Antibody Fv substitutions against a Spo0E-like protein

The starting design was an antibody Fv modelled across two helices, and the loop between them, of a Spo0E-like sporulation regulatory protein from Bacillales. All structures and binding effects here came from computation rather than experiment. Numbering is sequential along each chain.

Target: MILLGMMVSEQEQKEIEYLLRREMDELIFDFNYQNMDKQVKEAIKERYTTLFNIFRRIANHSSCLQYTPKKNFPHVN

Starting design: VH: DVQLQESGPGLVKPSQSLSLTCSVTGYSITRRYAWNWIRQFPGNKLEWMGYIYSDGRIYYNPSLKNRVSITRDTSKNQFFLKLNSVTAEDTARYYCTRLSGGGNYWGQGTLVTVSA VL: DIVMTQSQKFMSTSVGDRVSITCKASQNVEDYLAWYQQKPGQSPKLLIYSASNRNTGVPDRFTGSGSGTDFTLTINNMKSEDLADYFCQQGDSLPYTFGAGTKLELK

Here is the predicted structure of the unmutated complex.
Amino acid sequence: MILLGMMVSEQEQKEIEYLLRREMDELIFDFNYQNMDKQVKEAIKERYTTLFNIFRRIANHSSCLQYTPKKNFPHVN
Amino acid sequence: DVQLQESGPGLVKPSQSLSLTCSVTGYSITRRYAWNWIRQFPGNKLEWMGYIYSDGRIYYNPSLKNRVSITRDTSKNQFFLKLNSVTAEDTARYYCTRLSGGGNYWGQGTLVTVSA
Amino acid sequence: DIVMTQSQKFMSTSVGDRVSITCKASQNVEDYLAWYQQKPGQSPKLLIYSASNRNTGVPDRFTGSGSGTDFTLTINNMKSEDLADYFCQQGDSLPYTFGAGTKLELK
Repeated sequence: MILLGMMVSEQEQKEIEYLLRREMDELIFDFNYQNMDKQVKEAIKERYTTLFNIFRRIANHSSCLQYTPKKNFPHVN
Repeated sequence: DVQLQESGPGLVKPSQSLSLTCSVTGYSITRRYAWNWIRQFPGNKLEWMGYIYSDGRIYYNPSLKNRVSITRDTSKNQFFLKLNSVTAEDTARYYCTRLSGGGNYWGQGTLVTVSA
Repeated sequence: DIVMTQSQKFMSTSVGDRVSITCKASQNVEDYLAWYQQKPGQSPKLLIYSASNRNTGVPDRFTGSGSGTDFTLTINNMKSEDLADYFCQQGDSLPYTFGAGTKLELK
């Protein structure tokens, strides 16, 4: 496993958080409201989980609760 | 608006390789979704050949195992089909498609005839 | 591979009729079932996804029903522009598979 470190400014962190929110919102919409086959839905959940784990490292607690995978990806298709 | 367009030779000799290009406009093939190749035989039977997902993962129809490869050039927003060792049974109309998301998009299809 | 069976290859119908096209999957595909319409010289056009959801721009006379293994596309008030081939496709498991198609004909 290769780990990469990065230092970002406060402004860069805010931009990263914005981009993650935007992409996570789009993935939630695709999963719940768009035409998706099963393999694509699973790929969406995988990507969302990766993005959420990054998001958790930079966002406040209430934002993290808003984006938890359990809340946003219900069992029903 | 998302558009897909197939291009490539319409005639291929038996035992050679069939190579096709799908050019995509209006959406990046690396952003999201699966980018498919589907062919339609004389008699209208449809066969999914495989896809490349936006993250680069590739899946093939097992019926074409060892003959098919799908690749892409992300800088040109294109993905490709190569089918090796073709026979007359590979004569079909070849489509590139995106089946998922806010739309369902098919190219117009390109006829490939395998003939001596 | 999941086999998708459309038992009726041809169906004769008249303008104004109610037409039902069936599709049977060889195993449970949940609601991962799409219906396509194809007219001569054209690419397939998505009508129904997730068994019952109409695609954007599809008239409400087209309805999809069923889940699991048995699926139906119903056309209410059949119109002449609905004369086409109709295919079902499962999106549950790779490889994706299609039915052999049902052709609607006048009379």

Heavy-chain R31 and R32 faced the target's acidic patch of E23, E26 and D30, while heavy-chain R57 paired with target E46. CDR-H3 lay along the target loop at N35 and M36. The light chain surrounded target D37, K38 and Q39. Each step was made from the best design so far, the incumbent, and compared with it.

The first step, heavy-chain R32Y + light-chain Y32F, was inferior by the score. The arginine had formed salt bridges with target E23, E26 and D30. Tyrosine packed there and hydrogen-bonded to E23 but offered no positive charge. In the light chain, phenylalanine retained packing on target K38 and lost D37 and K41. Either loss could have contributed.

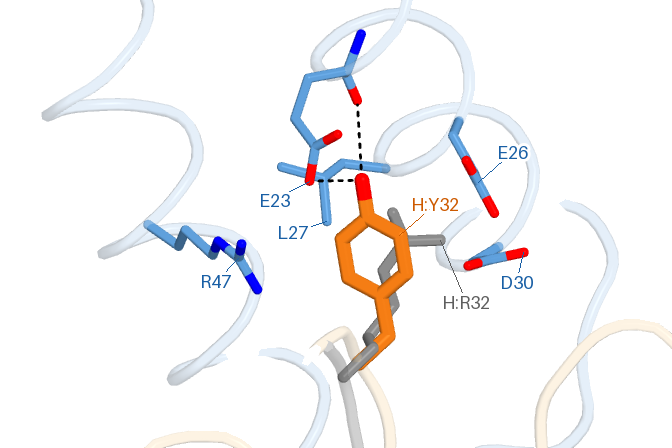
Heavy-chain R32Y near target E23, E26, L27, D30 and R47, with the old side chain gray, the new one orange and target residues blue. Here and below, any dashes link polar atoms that lie close in one sampled model; only those that persist from model to model count as bonds in the text.

Heavy-chain Y53L left the score about level, and the incumbent stayed. The CDR-H2 tyrosine had rested on target V40 and A43, whereas leucine only grazed A43. Light-chain Y32 also lost contact with target K41. The ring's packing apparently added little overall.

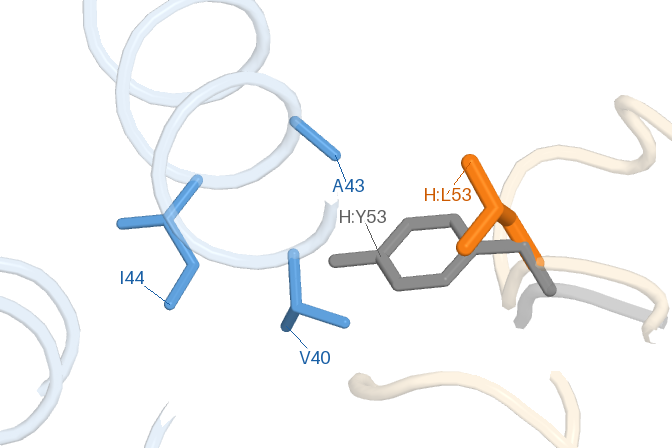
Heavy-chain Y53L beside target V40, A43 and I44.

Heavy-chain Y51F + light-chain G91Q proved superior and became the incumbent. Phenylalanine packed against target Q39, which the tyrosine had only brushed. In CDR-L3, glutamine kept the glycine's backbone hydrogen bond with target K38 and added packing on D37. New hydrogen bonds also ran from heavy-chain S100 to the side chain and backbone of target D37, and from light-chain Y96 to the backbone of target Q39. The pair seemed to tighten the fit around the end of the loop, though this step could not divide the credit.

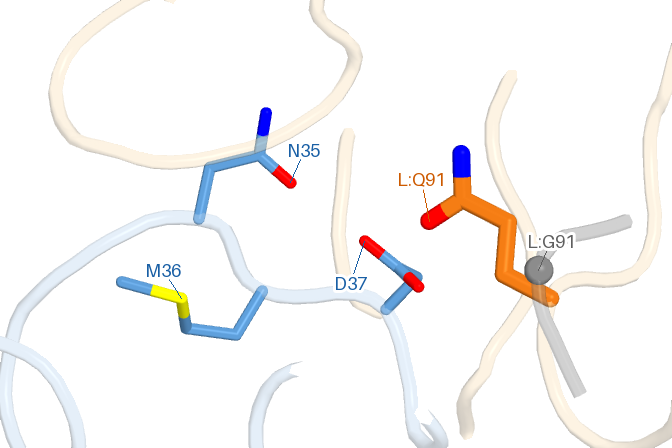
Light-chain G91Q beside target N35, M36 and D37.

With light-chain Y32S, the score was far inferior. The CDR-L1 tyrosine had lain against target D37, K38 and K41, and without it no reliable binding pose emerged. Serine's small side chain probably could not replace the broad surface that a ring offers to lysine's hydrocarbon stem.

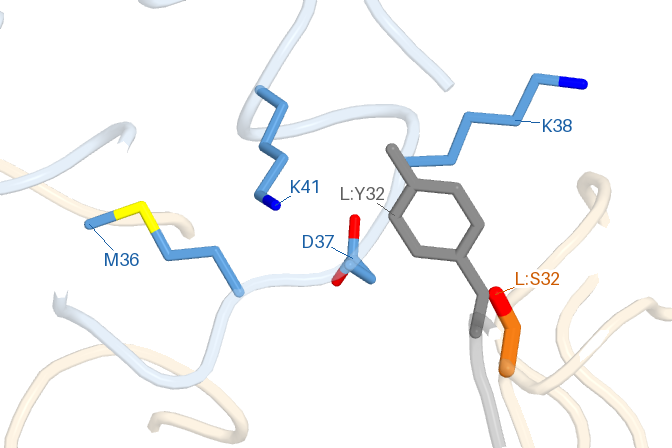
Light-chain Y32S near target M36, D37, K38 and K41.

The pairing heavy-chain Y33W + Y53F came out inferior. Tryptophan spread over target D30, Q34, M36 and V40 but lost the tyrosine's hydrogen bond to D30. Phenylalanine preserved the packing on target V40 and A43, and a backbone hydrogen bond to target N35 shifted from heavy-chain L99 to G101. Extra bulk may have been a poor trade for the bond to D30, although the substitutions were not separated.

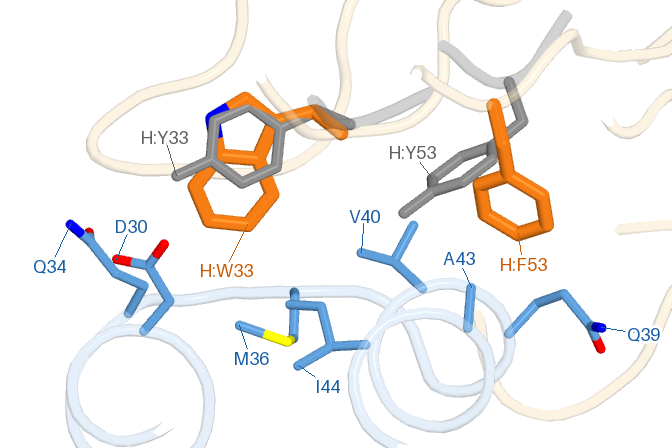
Heavy-chain Y33W + Y53F among target D30, Q34, M36, Q39, V40, A43 and I44.

Light-chain Y49T + Q91Y was far inferior to the incumbent. Framework position 49 exchanged packing on target N35 for a hydrogen bond. Tyrosine at 91 still packed on target D37, but the backbone bond with K38 disappeared. Farther away, heavy-chain R31 lost its salt bridge to target E23, and heavy-chain Y33 switched its hydrogen bond from target D30 to Q34. Such distant changes suggested that the whole Fv had shifted.

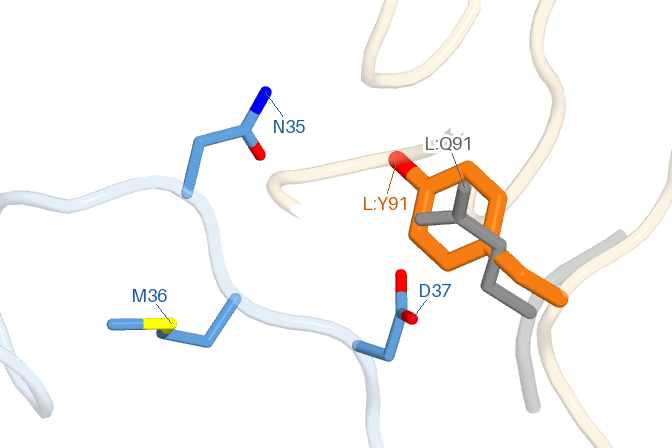
Light-chain Q91Y beside target N35, M36 and D37.

Light-chain Y32D also gave a far inferior score. The tyrosine's packing on target D37, K38 and K41 gave way to an uncertain pose. Aspartate might have attracted the lysines, but it would also have sat near acidic D37. Since neutral serine had fared similarly, the missing ring was the simpler explanation.

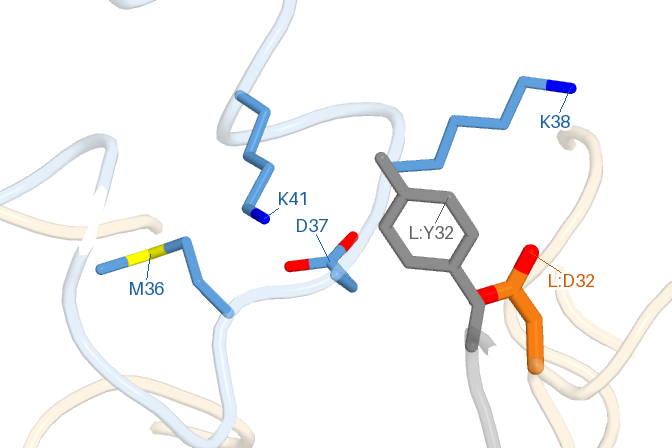
Light-chain Y32D near target M36, D37, K38 and K41.

Combining heavy-chain Y59R + light-chain Y32V made the design far inferior. The complex could not be placed with confidence. Heavy-chain Y59 had only skimmed target Q39, whereas valine removed the light-chain ring that covered target D37, K38 and K41. That loss fitted the earlier results, but the arginine's effect remained unknown.

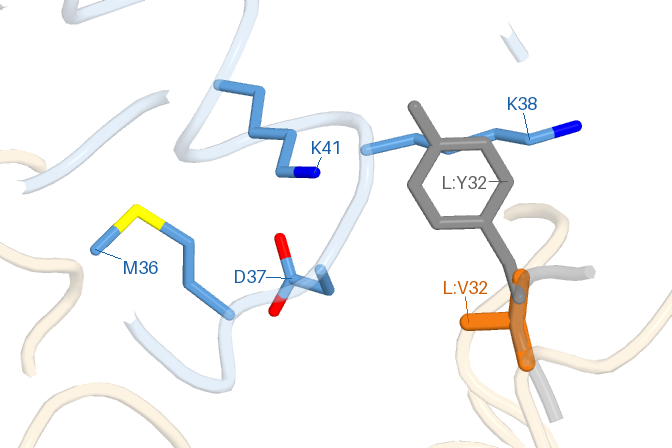
Light-chain Y32V near target M36, D37, K38 and K41.

Heavy-chain G102Q + G103F was likewise far inferior by the score. Of these CDR-H3 glycines, G102 had made a backbone hydrogen bond to target Q34, and G103 had lightly touched target N35. The variant had no dependable pose. Glycine allows close approach and unusual backbone angles, so the larger residues may have crowded the target or reshaped the CDR.

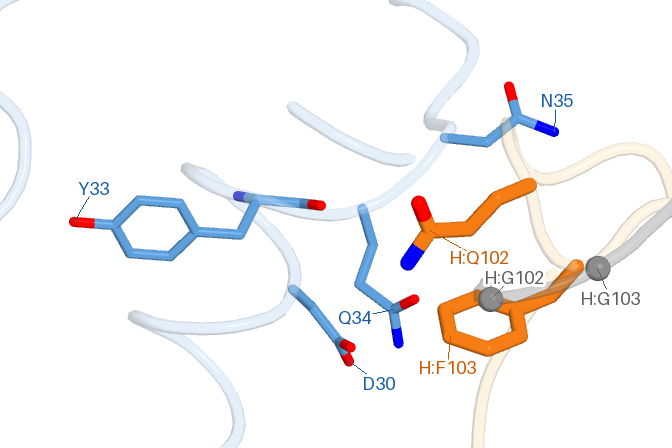
Heavy-chain G102Q + G103F, laid onto the earlier design's pose, near target D30, Y33, Q34 and N35.

The single substitution light-chain L94A turned out far inferior. Leucine had packed against target Q39, and shortening it to a methyl group left the binding mode unresolved. Its nonpolar bulk may have supported this edge of the interface or the shape of CDR-L3.

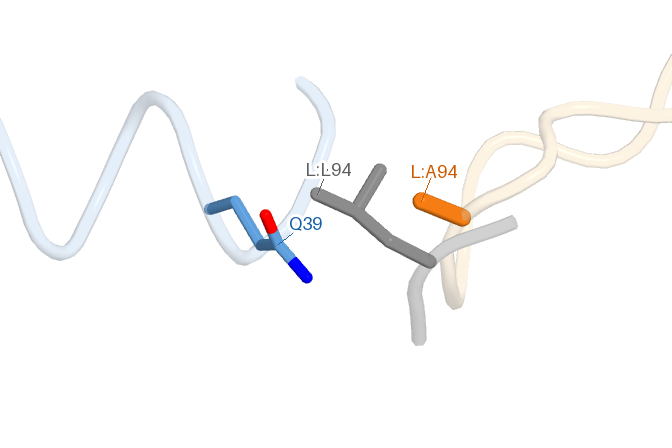
Light-chain L94A beside target Q39.

For heavy-chain Y53F + light-chain Q91G, the result was a far inferior score. Phenylalanine kept contact with target A43 but not V40. Glycine preserved the backbone bond with target K38 while giving up packing on D37, and light-chain Y96 lost its bond to the target Q39 backbone. Both sites lost contacts, so neither could take all the blame.

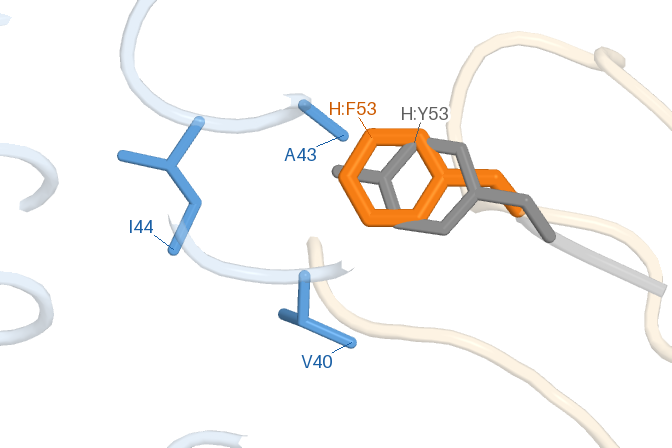
Heavy-chain Y53F beside target V40, A43 and I44.

Light-chain Y32I + Y96M yielded a far inferior design. Both original tyrosines had packed on target D37, and Y96 had also hydrogen-bonded to D37 and the backbone of Q39. No convincing pose remained. The replacements were hydrophobic but had neither rings nor hydroxyls, which probably suited this polar surface poorly.

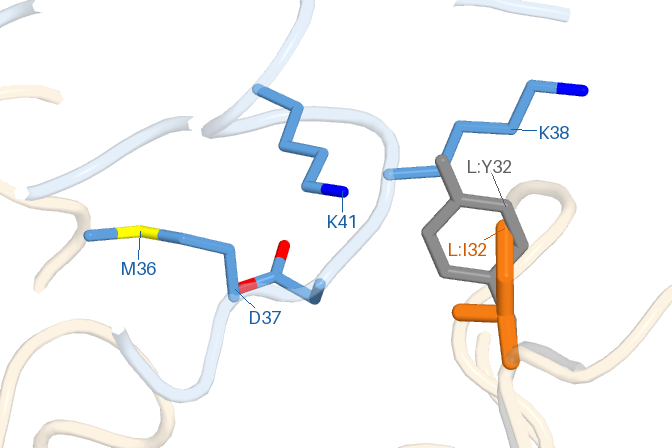
Light-chain Y32I, laid onto the earlier design's pose, near target M36, D37, K38 and K41.

Heavy-chain Y53L, now made alongside heavy-chain F51 and light-chain Q91, was superior by the score and became the incumbent. Leucine made only glancing contact with target V40 and A43, where tyrosine had packed, so the contacts did not explain the gain. The same substitution had been neutral in the starting design, suggesting that its value depended on the surrounding residues.

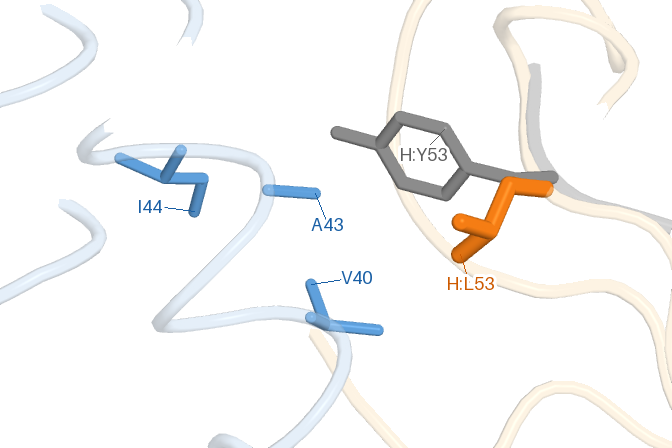
Heavy-chain Y53L beside target V40, A43 and I44.

Heavy-chain Y33T was far inferior. The CDR-H1 tyrosine had hydrogen-bonded to target D30 and packed on D30 and M36, while threonine just reached V40. Extra packing by heavy-chain R32 and S100 did not compensate, and light-chain Y32 lost target K41. Together with the tryptophan variant, this suggested that the site needed both the ring's reach and the hydroxyl at its tip.

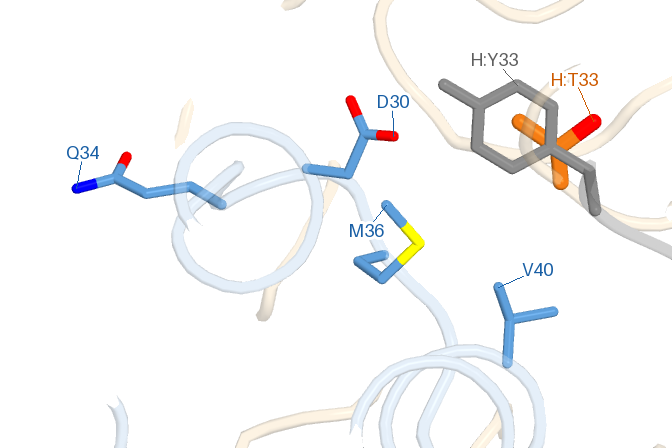
Heavy-chain Y33T near target D30, Q34, M36 and V40.

Light-chain D92G made no appreciable difference to the score, and the incumbent was retained. The aspartate's salt bridge with target K38 gave way to a faint contact. Light-chain E30 also paired with that lysine, which may have made D92 redundant.

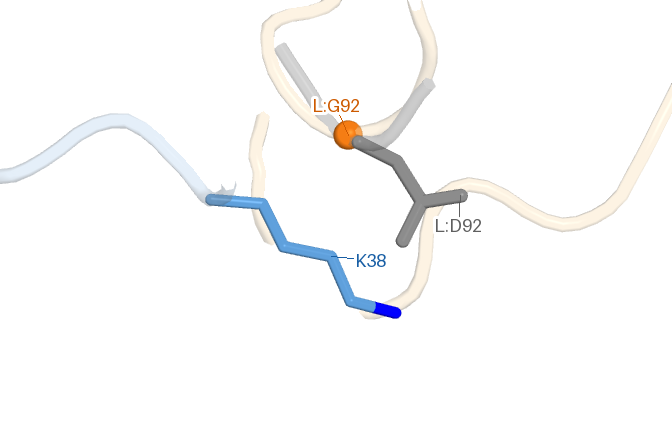
Light-chain D92G beside target K38.

Reverting with light-chain Q91G alone gave an inferior score. The backbone bond with target K38 survived, but packing on D37 vanished, as did the bond from light-chain Y96 to the target Q39 backbone. This isolated a contribution from glutamine, which probably both filled space against D37 and helped position Y96.

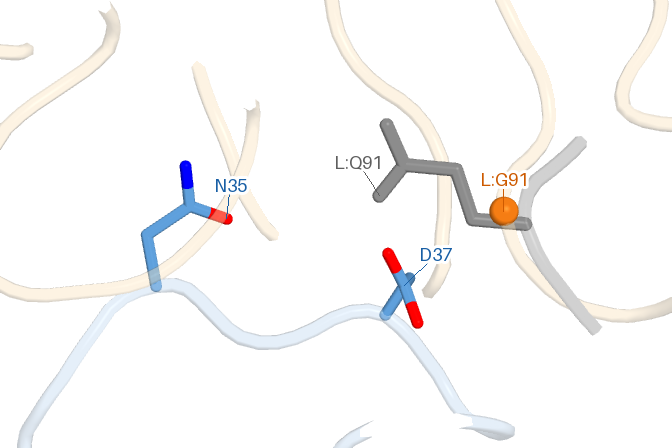
Light-chain Q91G beside target N35 and D37.

Heavy-chain A34S + light-chain Y96L was inferior to the incumbent. Serine, like alanine, touched the target only lightly, adding D37 to V40. Leucine made no lasting contact, forfeiting the tyrosine's bonds to target D37 and Q39. Heavy-chain S100 and light-chain Y32 also lost their hold on target D37. The missing tyrosine was the likelier cause, though it was never replaced alone.

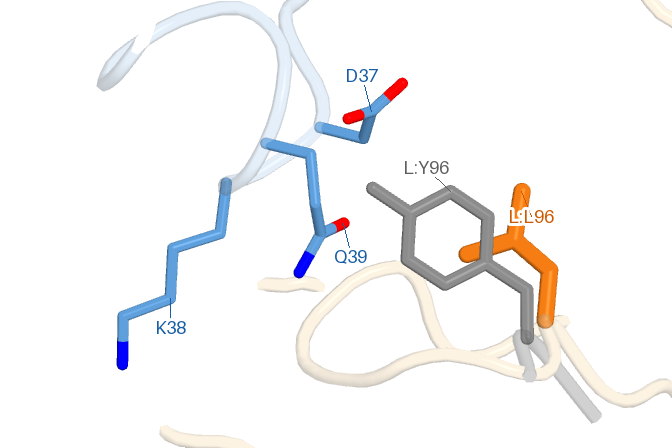
Light-chain Y96L near target D37, K38 and Q39.

The best design carried heavy-chain Y51F + Y53L and light-chain G91Q. It was far superior to the start by the score, and its predicted interface was confident.

Final design: VH: DVQLQESGPGLVKPSQSLSLTCSVTGYSITRRYAWNWIRQFPGNKLEWMGFILSDGRIYYNPSLKNRVSITRDTSKNQFFLKLNSVTAEDTARYYCTRLSGGGNYWGQGTLVTVSA VL: DIVMTQSQKFMSTSVGDRVSITCKASQNVEDYLAWYQQKPGQSPKLLIYSASNRNTGVPDRFTGSGSGTDFTLTINNMKSEDLADYFCQQQDSLPYTFGAGTKLELK

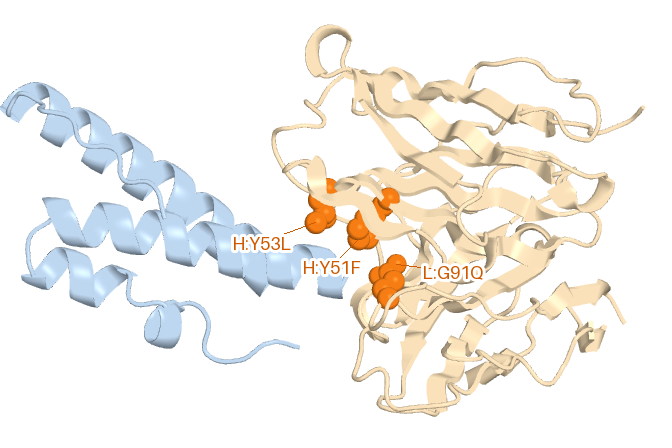
The whole final complex, with the target pale blue, the binder pale orange and side chains that differ from the start as orange spheres.

Overall, the predictions favored a close fit around target D37, K38 and Q39. In the light chain, that meant a large aromatic residue at 32, preferably tyrosine, with glutamine at 91, leucine's bulk at 94 and a hydrogen-bonding tyrosine at 96. Heavy-chain S100 added hydrogen bonds to target D37, while heavy-chain F51 packed on target Q39, although its separate benefit was untested. At the target's acidic helix, the preferred design kept positive charge at heavy-chain 31 and 32 and a tyrosine at heavy-chain 33 reaching target D30. Leucine was favored at heavy-chain 53 in the improved background, and the salt bridge from light-chain D92 appeared dispensable. The predictions argued against shrinking light-chain Y32, light-chain L94 or heavy-chain Y33 and, on the evidence of paired substitutions, against adding bulk at heavy-chain G102 and G103 or a ring at light-chain 91.